User: Which surface of this PadR family transcriptional regulator from Pseudonocardiaceae does the antibody Fv cover?

Target: MEISQLLKGVLDLAVLAVLREQDGYGYDVLRRLRQAGLDEVGDASVYGTLRRLYKAGLLTSYVVPSEEGPHRKYYSMNELGRQRLAEAGRTWHSFAKTMDDLLGEAA

Starting Fv: VH: EVQLVESGGGLVQPGGSLRLSCAASGFTFSFNEIHWVRQAPGKGLEWVASIEVATGFSYYADSVKGRFTISADTSKNTAYLQMNSLRAEDTAVYYCARELGGDEVPDGFEYWGQGTLVTVSS VL: DIQMTQSPSSLSASVGDRVTITCRASQSNINNLAWYQQKPGKAPKLLIYSASILDSGVPSRFSGSRSGTDFTLTISSLQPEDFATYYCQQLGSGDETFGEGTKVEIK

Modelled complex:
């Protein structure tokens, strides 16, 4: 099974986890996901996820002006987003433990 | 150069259907949102629907939910608005507009088509 | 859903006048607001995004500001080409709502 198939169910959680550490623009979030080992994640998936989370009221955005390059749109996780991450993180840990038990830990 | 061209407007009877097209050029279609905004004669602007082109996720105003469907075909750089169960109050000029995706600004509709008229009348 | 109450619905002004148009949001969670200019028979033109940032090529006589749920478009010295209808638009979570418009007419 490829990591991209596993990622389909959890990309929202991964993006929120990245933003918990620091606000970011879309390419920055993509870069941080890839640095964490999610090399197969694509630009469109990350930008679409950020937009969906924003429309769901879990993120805010702001523009950082720049005199030397393009202005960039940053995303910030708000309190509802932090609550969603905590809840989804608990769900993930429970699921991961179940799968580890089923697969025979340290196989 | 960025261009958006609407087509498919016309006269239709109440309860009828019509499909609008928004042909895009001059930009990478897949990283954008395409929006439909309508304006009834002598009235203000009303947002109708949008689509995130890369993912296919779509959003609708309450006034059109269940009747209108937005879609996109990246191979043709074209978005569509399928309008079913049309009513007289759907009579308007329909514009398509682009909202930039990704990290880019502005956060608004910088590019608009010139509009296509839809008239719903007996 | 978020309502945008725009005022006034119309105003008459002379070249050189300072013109102020307001939009009030029904909810306080609006982070992104745009202002558009529309002339008869034409598509709207973006003037301001993120409440206060001028779009490229927009004259500096246009400005936008925010105080709580109140958003203001100001034209510091009205020019002949500024006679038009102006709309605000909230670009927030959920829907994308326009104000009702303000027609600026020559006195």
């Amino acid at each position: 099974m490829e990591i991209s198939q596993l990622l389909k169910g959890v990309l929202d959680l991964a993006v929120l986890a990245v933003l918990r550490e620091q606000d970011g623009y879309g390419y920055d979030v993509l870069r941080r996901l890839r640095q964490a080992g999610l090399d197969e994640v694509g630009d469109a998936s990350v930008y679409g996820t950020l937009r969906r989370l924003y429309k769901a009221g879990l993120l805010t955005s702001y523009v950082v002006p720049s005199e030397e390059g393009p202005h960039r749109k940053y995303y910030s996780m708000n309190e509802l987003g932090r609550q969603r991450l905590a809840e989804a993180g608990r769900t993930w840990h429970s699921f991961a433990k179940t799968m580890d038990d089923l697969l025979g830990e340290a196989a | 150069e960025v261009q958006l061209v609407e087509s498919g407007g016309g006269l239709v009877q109440p309860g009828g259907s019509l499909r609008l097209s928004c042909a895009a050029s001059g930009f990478t279609f897949s990283f954008n949102e395409i929006h439909w905004v309508r304006q009834a004669p002598g009235k203000g602007l009303e947002w109708v629907a949008s689509i995130e082109v890369a993912t296919g996720f779509s959003y609708y105003a309450d006034s059109v939910k269940g009747r209108f469907t937005i879609s996109a075909d990246t191979s043709k750089n074209t978005a569509y608005l399928q309008m079913n169960s049309l009513r007289a109050e759907d009579t308007a000029v329909y514009y398509c507009a682009r909202e930039l995706g990704g990290d880019e600004v502005p956060d608004g509709f910088e590019y608009w088509g010139q509009g296509t008229l839809v008239t719903v009348s007996s | 859903d978020i309502q945008m109450t725009q005022s006034p619905s119309s105003l008459s002004a002379s070249v050189g006048d300072r013109v102020t148009i307001t939009c009030r949001a029904s909810q306080s969670n609006i982070n992104n607001l745009a202002w558009y200019q529309q002339k008869p028979g034409k598509a709207p033109k973006l003037l301001i995004y993120s409440a206060s940032i001028l779009d490229s090529g927009v004259p500096s006589r246009f400005s936008g500001s925010r105080s709580g749920t109140d958003f203001t478009l100001t034209i510091s010295s009205l020019q002949p080409e500024d006679f038009a209808t102006y709309y605000c638009q909230q670009l927030g979570s959920g829907d994308e709502t326009f104000g009702e418009g303000t027609k600026v007419e020559i006195k």

Expert: The modelled site spans a helical face rich in arginine, lysine and tyrosine, along with neighbouring strands and loops. Every structure and binding outcome here is a computational prediction, not an assay result. The prefixes H: and L: mark the binder's heavy and light chains, and target residues have no prefix. Numbering runs sequentially along each chain, without an antibody numbering scheme. The parent sequence is the best design so far.

User: If L:N32F+L:G92E is the only difference from the start, does binding remain the same?

Expert: No, it is predicted to decrease. The mutations add an aromatic ring to CDR-L1 and an acid to CDR-L3. Neither this design nor the start settles into a reliable pose, so contacts cannot explain the loss. The start remains the parent sequence.

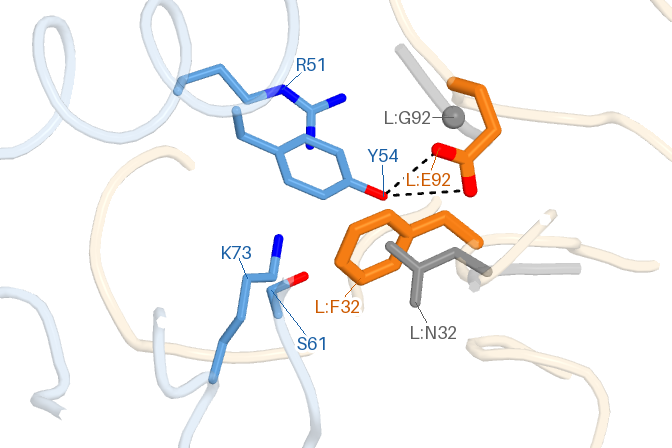
L:N32F+L:G92E near target R51, Y54, S61 and K73, with old side chains gray, new ones orange and target residues blue. Only one of the repeated predictions is pictured each time, with dashes for its possible hydrogen bonds; the text counts only contacts that most of the models share.

User: Any binding penalty from H:V105L+H:D107W?

Expert: Yes, a predicted penalty, so both are dropped. CDR-H3 gains bulk and loses a negative charge. Losing an acid may be costly against a basic surface, but the placement is still too uncertain to tell.

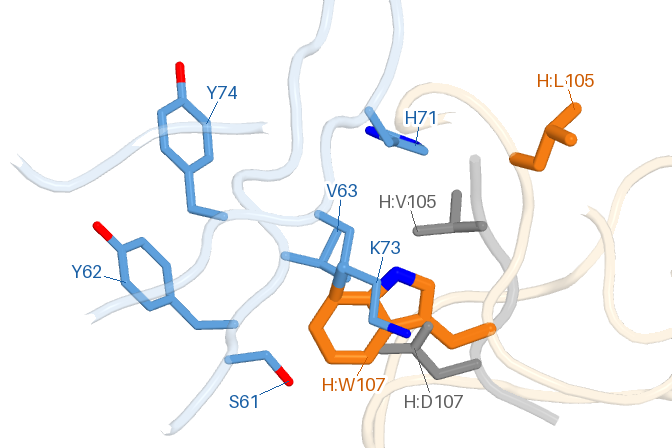
H:V105L+H:D107W near target V63, H71 and K73.

User: What is the expected binding outcome of H:E99F+L:I53Y?

Expert: Probably improved binding, and this becomes the parent sequence. A defined pose now emerges, with H:F99 in CDR-H3 lying against R51 and L:Y53 in CDR-L2 against V63. Aromatic rings can cover both arginine's flat charged group and valine's nonpolar surface, though this design cannot separate their contributions.

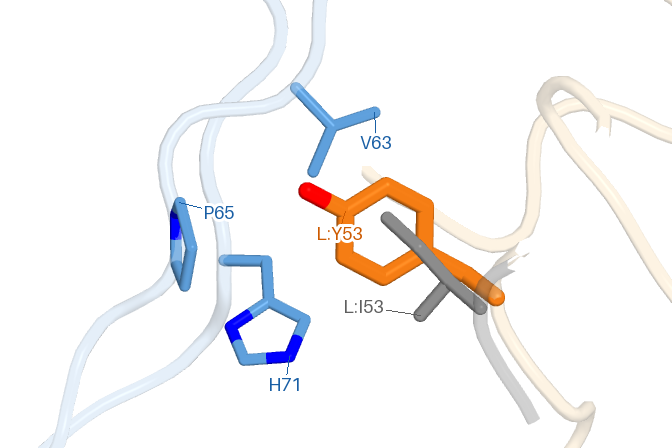
L:I53Y near target V63, P65 and H71.

User: Give me a call on H:F31W+L:Y53D: keep, cut, or indifferent?

Expert: Cut; predicted binding worsens sharply. In the parent sequence, H:F31 in CDR-H1 rests on D43 and A44, and L:Y53 on V63. The mutant has no dependable pose. Tryptophan may be too large, or aspartate too small and polar to cover valine.

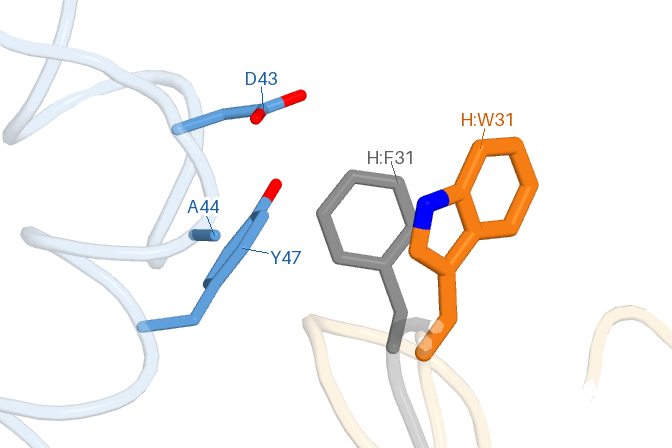
H:F31W near target D43, A44 and Y47.

User: Does H:G102L undermine what the parent sequence already does well?

Expert: Yes, it severely undermines predicted binding and is discarded. This CDR-H3 glycine grazes Y47, K73 and Y75, and with leucine the Fv cannot be placed reliably. The loop probably needs either the small size of glycine or a backbone shape that glycine allows.

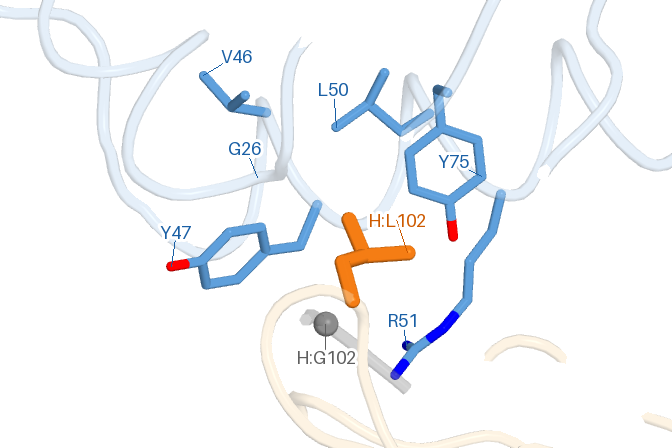
H:G102L near target G26, Y47, R51 and Y75.

User: With only H:E52Y+H:A54F changed, does binding stay the same?

Expert: No, computed binding decreases, and the parent sequence stands. In CDR-H2, H:E52 forms a salt bridge with R52 while H:A54 brushes A44. With two aromatics there, the pose becomes uncertain. Lost charge pairing and crowding are both plausible causes.

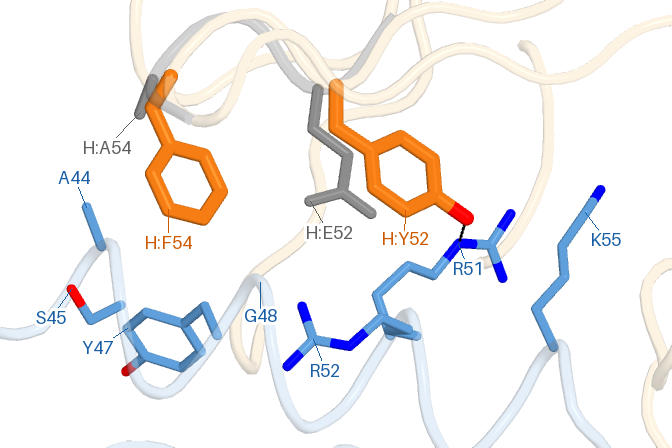
H:E52Y+H:A54F near target A44, G48 and R52.

User: Is there a binding penalty from H:G101L?

Expert: None; it is a predicted bonus and joins the parent sequence. This CDR-H3 glycine has no lasting contact, whereas leucine lies against R51, probably covering the nonpolar part of its side chain. H:E104 also meets P70 and L:Y53 meets H71, while L:N31 leaves T60. Adjacent glycines can thus respond very differently to the same mutation.

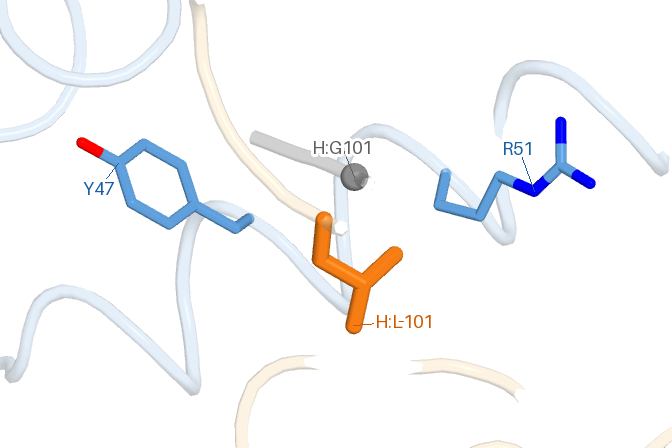
H:G101L near target Y47 and R51.

User: What binding outcome is expected from L:Y53R?

Expert: Probably unchanged binding, so tyrosine stays. Its ring covers V63 and H71; arginine gives up V63 but lies against H71 and hydrogen bonds to it. Elsewhere, H:L101 and H:D103 gain contacts with Y47, and H:E104 with R72. The gains and the loss appear to balance.

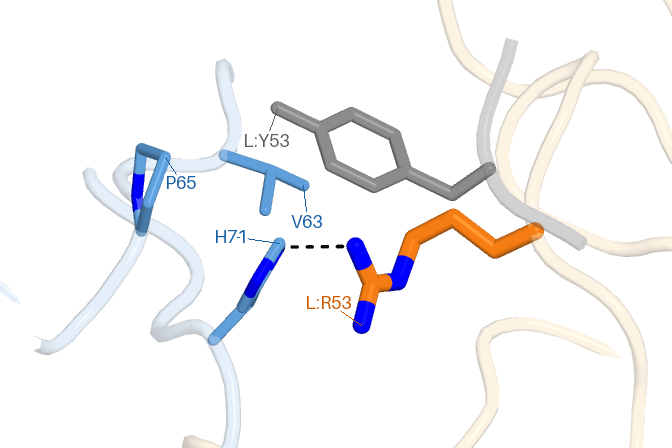
L:Y53R near target V63, P65 and H71.

User: Keep, cut, or indifferent on H:Y59W+L:S93Y?

Expert: Indifferent; predicted binding is about flat, and neither is adopted. Either ring at H:59 in CDR-H2 rests on K55. In CDR-L3, serine skims Y54, K55 and G57, while tyrosine settles on G57. H:D103 gains a hydrogen bond to Y47, but the added contact brings no evident benefit.

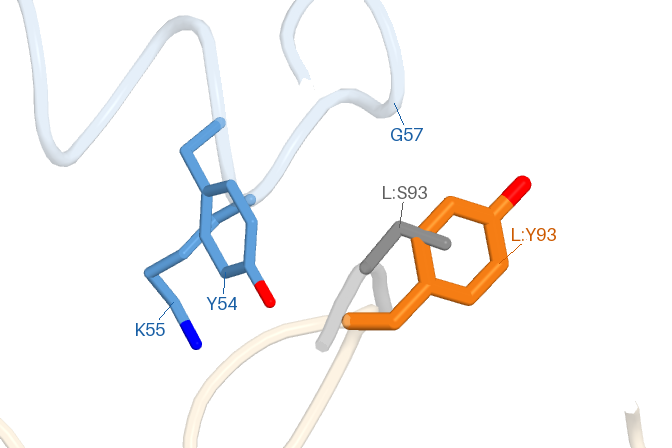
L:S93Y near target Y54, K55 and G57.

User: Does L:N29Q undermine the parent sequence?

Expert: No, it keeps pace in the predictions, though it is not carried forward. Neither amide at this CDR-L1 position holds a contact with the target, which may be why the extra length matters little. H:E104 loses its contact with P70 at no apparent cost.

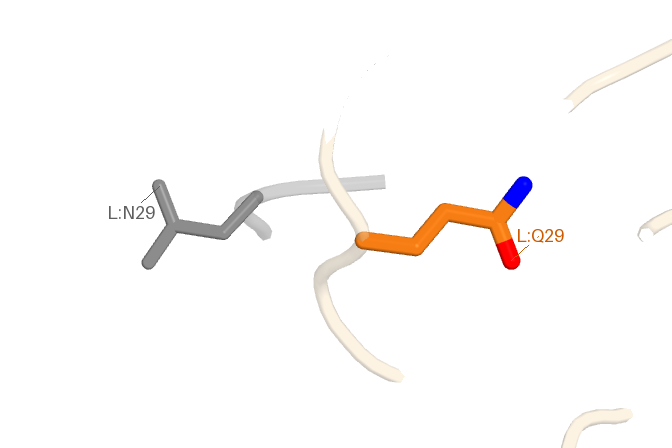
L:N29Q, with no target residue close enough to draw.

User: If H:F57D+H:F99W is the only change, does binding hold level?

Expert: No, it is predicted to fall, so both phenylalanines stay. H:F57 in CDR-H2 lies against R52, which aspartate hardly reaches, while tryptophan at H:99 still covers R51. The salt bridge from H:E52 to R52 disappears, although H:E33 pairs with K55 and H:D103 bonds to Y47. Weaker engagement of R52 may be the cost, but the larger ring could also contribute.

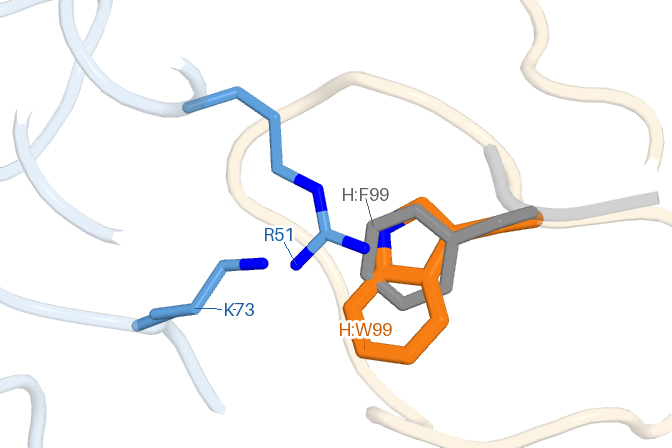
H:F99W near target R51 and K73.

User: Any penalty from H:F99E+H:L101Y?

Expert: Yes, modelled binding suffers, and the pair is rejected. Both original side chains press against R51. Glutamate forms a salt bridge with it instead, and tyrosine only grazes G48. H:E33 loses its packing against R51, H:E52 trades its R52 salt bridge for contact with R51, and H:D103 bonds to Y47. Another charge pair seems not to make up for the lost nonpolar cover.

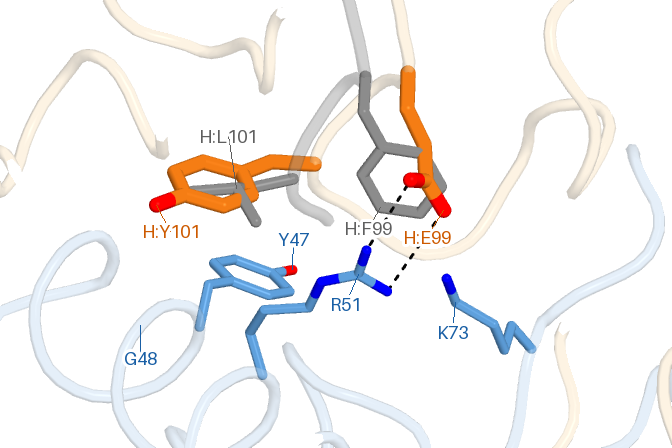
H:F99E+H:L101Y near target Y47, G48, R51 and K73.

User: What is expected of H:F57Y+L:Y49N?

Expert: Probably little change in binding, so the parent sequence stays. Tyrosine covers R52 as phenylalanine does, suggesting that the ring is the useful feature. Framework residue L:Y49 only brushes H71, so asparagine has little to lose by falling out of contact. H:D103 again gains a hydrogen bond to Y47.

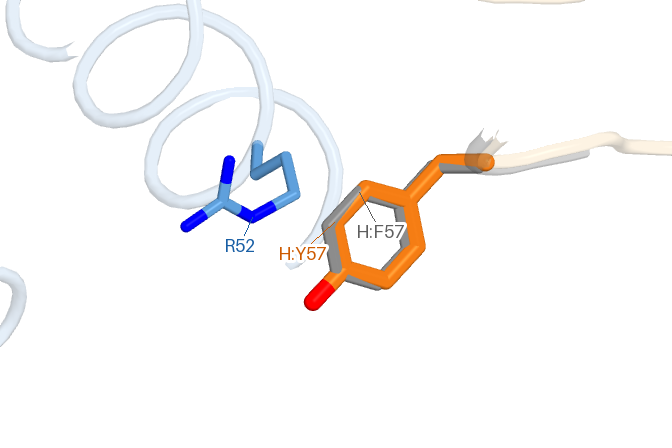
H:F57Y near target R52.

User: Your call on L:G94N: keep, cut, or indifferent?

Expert: Keep; predicted binding improves, giving a new parent sequence. The CDR-L3 glycine makes a backbone-to-backbone hydrogen bond with K55, whereas asparagine touches K55 only lightly. The benefit may come from rearrangement elsewhere: H:E33 forms a salt bridge with K55, L:N31 hydrogen bonds to Y54, and L:N32 rests against Y54. In exchange, H:Y59 leaves K55, H:D103 stops packing against Y47, and the L:L91 backbone releases Y54.

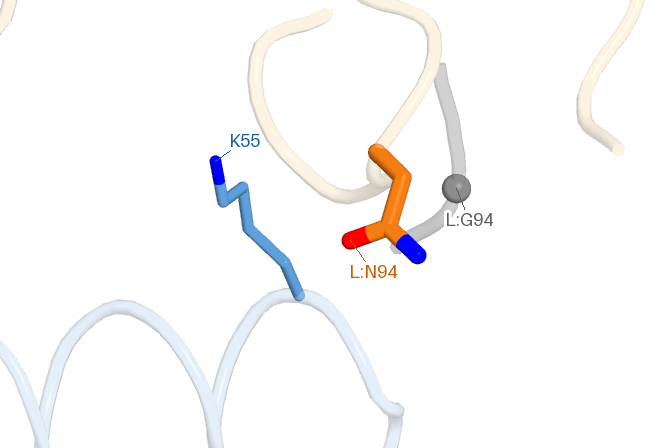
L:G94N near target K55, with the old binder laid onto the new pose.

User: Does H:V105T+L:N32D undermine what the parent sequence does well?

Expert: No, it is predicted to build on it, and both carry forward. In CDR-H3, valine covers V63 and H71, while threonine merely skims K73. In CDR-L1, aspartate rests on Y54 as asparagine does. H:D103 gains packing and a hydrogen bond with Y47, and H:E104 meets R72, although L:N31 loses its bonds to Y54 and the S61 backbone. A resettled CDR-H3 or extra negative charge near a basic surface could help, but neither mutation is tested alone.

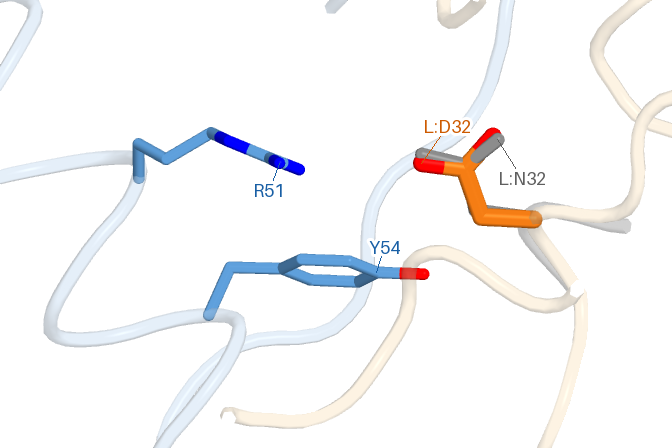
L:N32D near target R51 and Y54.

User: If L:L91Y+L:N94W is the only difference, is binding the same?

Expert: No, predicted binding drops steeply, and the parent sequence is retained. In CDR-L3, L:91 keeps its backbone hydrogen bond to R51, and tryptophan covers K55 more fully than asparagine. However, H:D103 loses its hold on Y47 and the G26 backbone and pairs with R72, while H:T105 engages H71. The added bulk may push CDR-H3 out of a better arrangement.

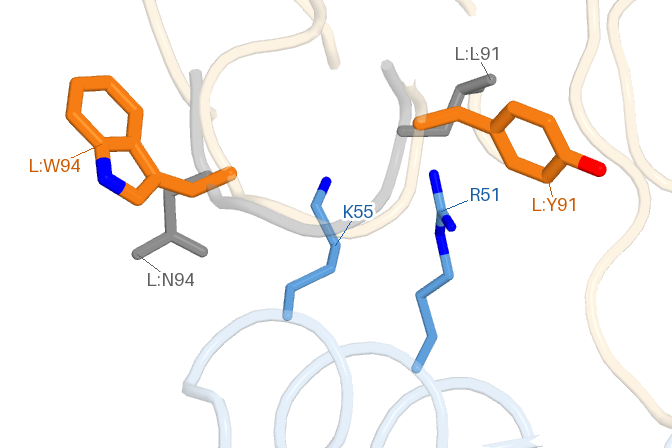
L:L91Y+L:N94W near target R51 and K55.

User: Does H:P106D+L:L91Y carry a binding penalty?

Expert: Yes, a computed penalty, so neither is kept. Neither residue at H:106 in CDR-H3 holds a target contact, and the L:91 backbone bond to R51 persists. H:E104 and H:D107 lose packing against R72 and K73, respectively, despite added contacts from H:A54 to A44, L:D32 to Y54 and L:N94 to K55. Proline may brace the loop, or the tyrosine may disturb it, as both designs containing L:L91Y lose CDR-H3 contacts.

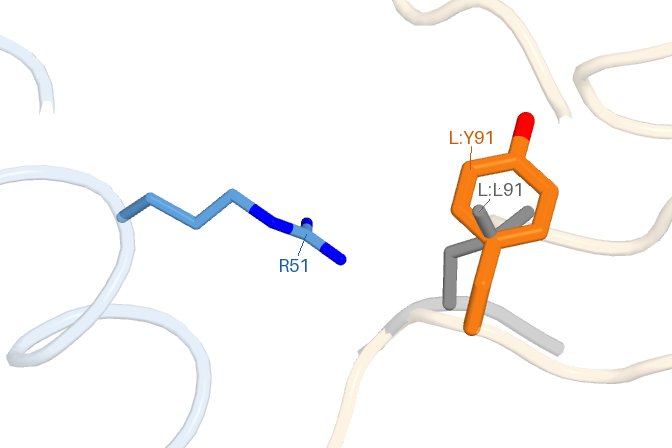
L:L91Y near target R51.

User: What is the expected outcome of H:F99P+L:S50Y?

Expert: Probably diminished binding, so the parent sequence holds. In CDR-L2, serine only brushes V63, whereas tyrosine hydrogen bonds to S61 and the Y62 backbone and lies against Y62 and V63. L:Y49 also engages H71. But proline scarcely reaches R51, which phenylalanine covers, L:L91 loses its backbone bond to R51, and H:E52 leaves G48. The losses on the helix seem to outweigh the gains beside it.

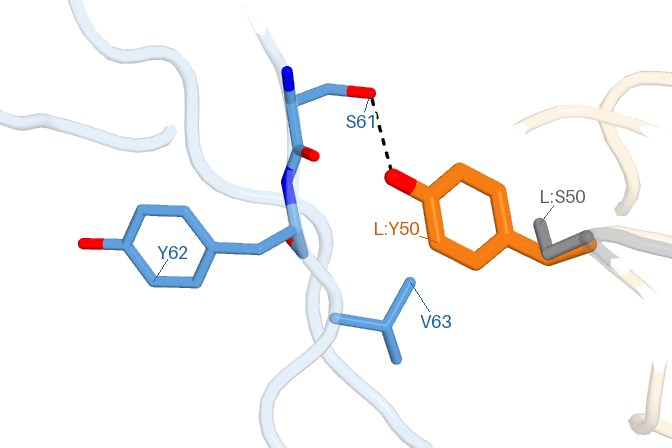
L:S50Y near target S61, Y62 and V63.

User: Which design is best overall?

Expert: The one carrying H:E99F+H:G101L+H:V105T+L:N32D+L:I53Y+L:G94N. It is predicted to bind far better than the start, with a confidently modelled interface.

Final Fv: VH: EVQLVESGGGLVQPGGSLRLSCAASGFTFSFNEIHWVRQAPGKGLEWVASIEVATGFSYYADSVKGRFTISADTSKNTAYLQMNSLRAEDTAVYYCARFLLGDETPDGFEYWGQGTLVTVSS VL: DIQMTQSPSSLSASVGDRVTITCRASQSNINDLAWYQQKPGKAPKLLIYSASYLDSGVPSRFSGSRSGTDFTLTISSLQPEDFATYYCQQLGSNDETFGEGTKVEIK

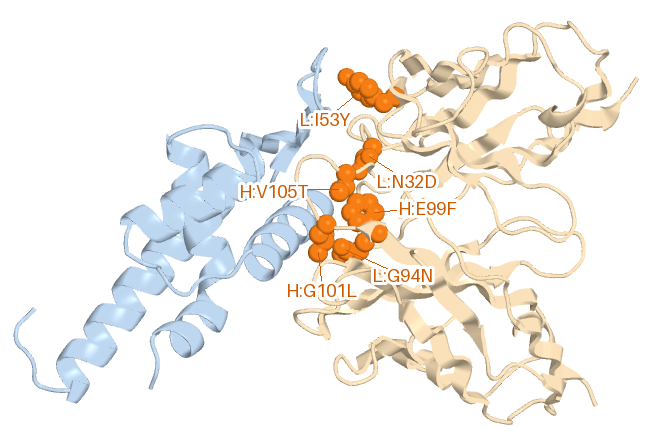
The whole final complex, with the target pale blue, the binder pale orange and side chains that differ from the start as orange spheres.

User: What does this target want from a binder?

Expert: The predictions favor nonpolar cover for its helical arginines, with acids alongside. R51 takes a ring at H:F99, an aliphatic side chain at H:L101, salt bridges from H:E33 and L:E96, and a backbone hydrogen bond from L:L91. L:E96 also pairs with K55. R52 takes an acid at H:E52 and phenylalanine or tyrosine at H:57.

They also favor an acidic CDR-H3. H:D103 hydrogen bonds to Y47 and the backbones of G26, Y27 and K73, while H:E104 pairs with R72 and H:D107 with K73. Around these, H:F31 covers D43 and A44, L:D32 meets Y54, and L:Y53 covers V63 and H71, though arginine there does about as well. At L:94, asparagine is preferred to glycine despite little direct contact.

The clearest thing to avoid is leucine in place of H:G102. Paired mutations suggest, less firmly, avoiding loss of the rings at H:57 and H:99, loss of the acids at H:52 and H:107, and large aromatics at L:91 and L:94. Extra contacts at the edge are not expected to pay if they loosen the hold on R51, R52 or Y47.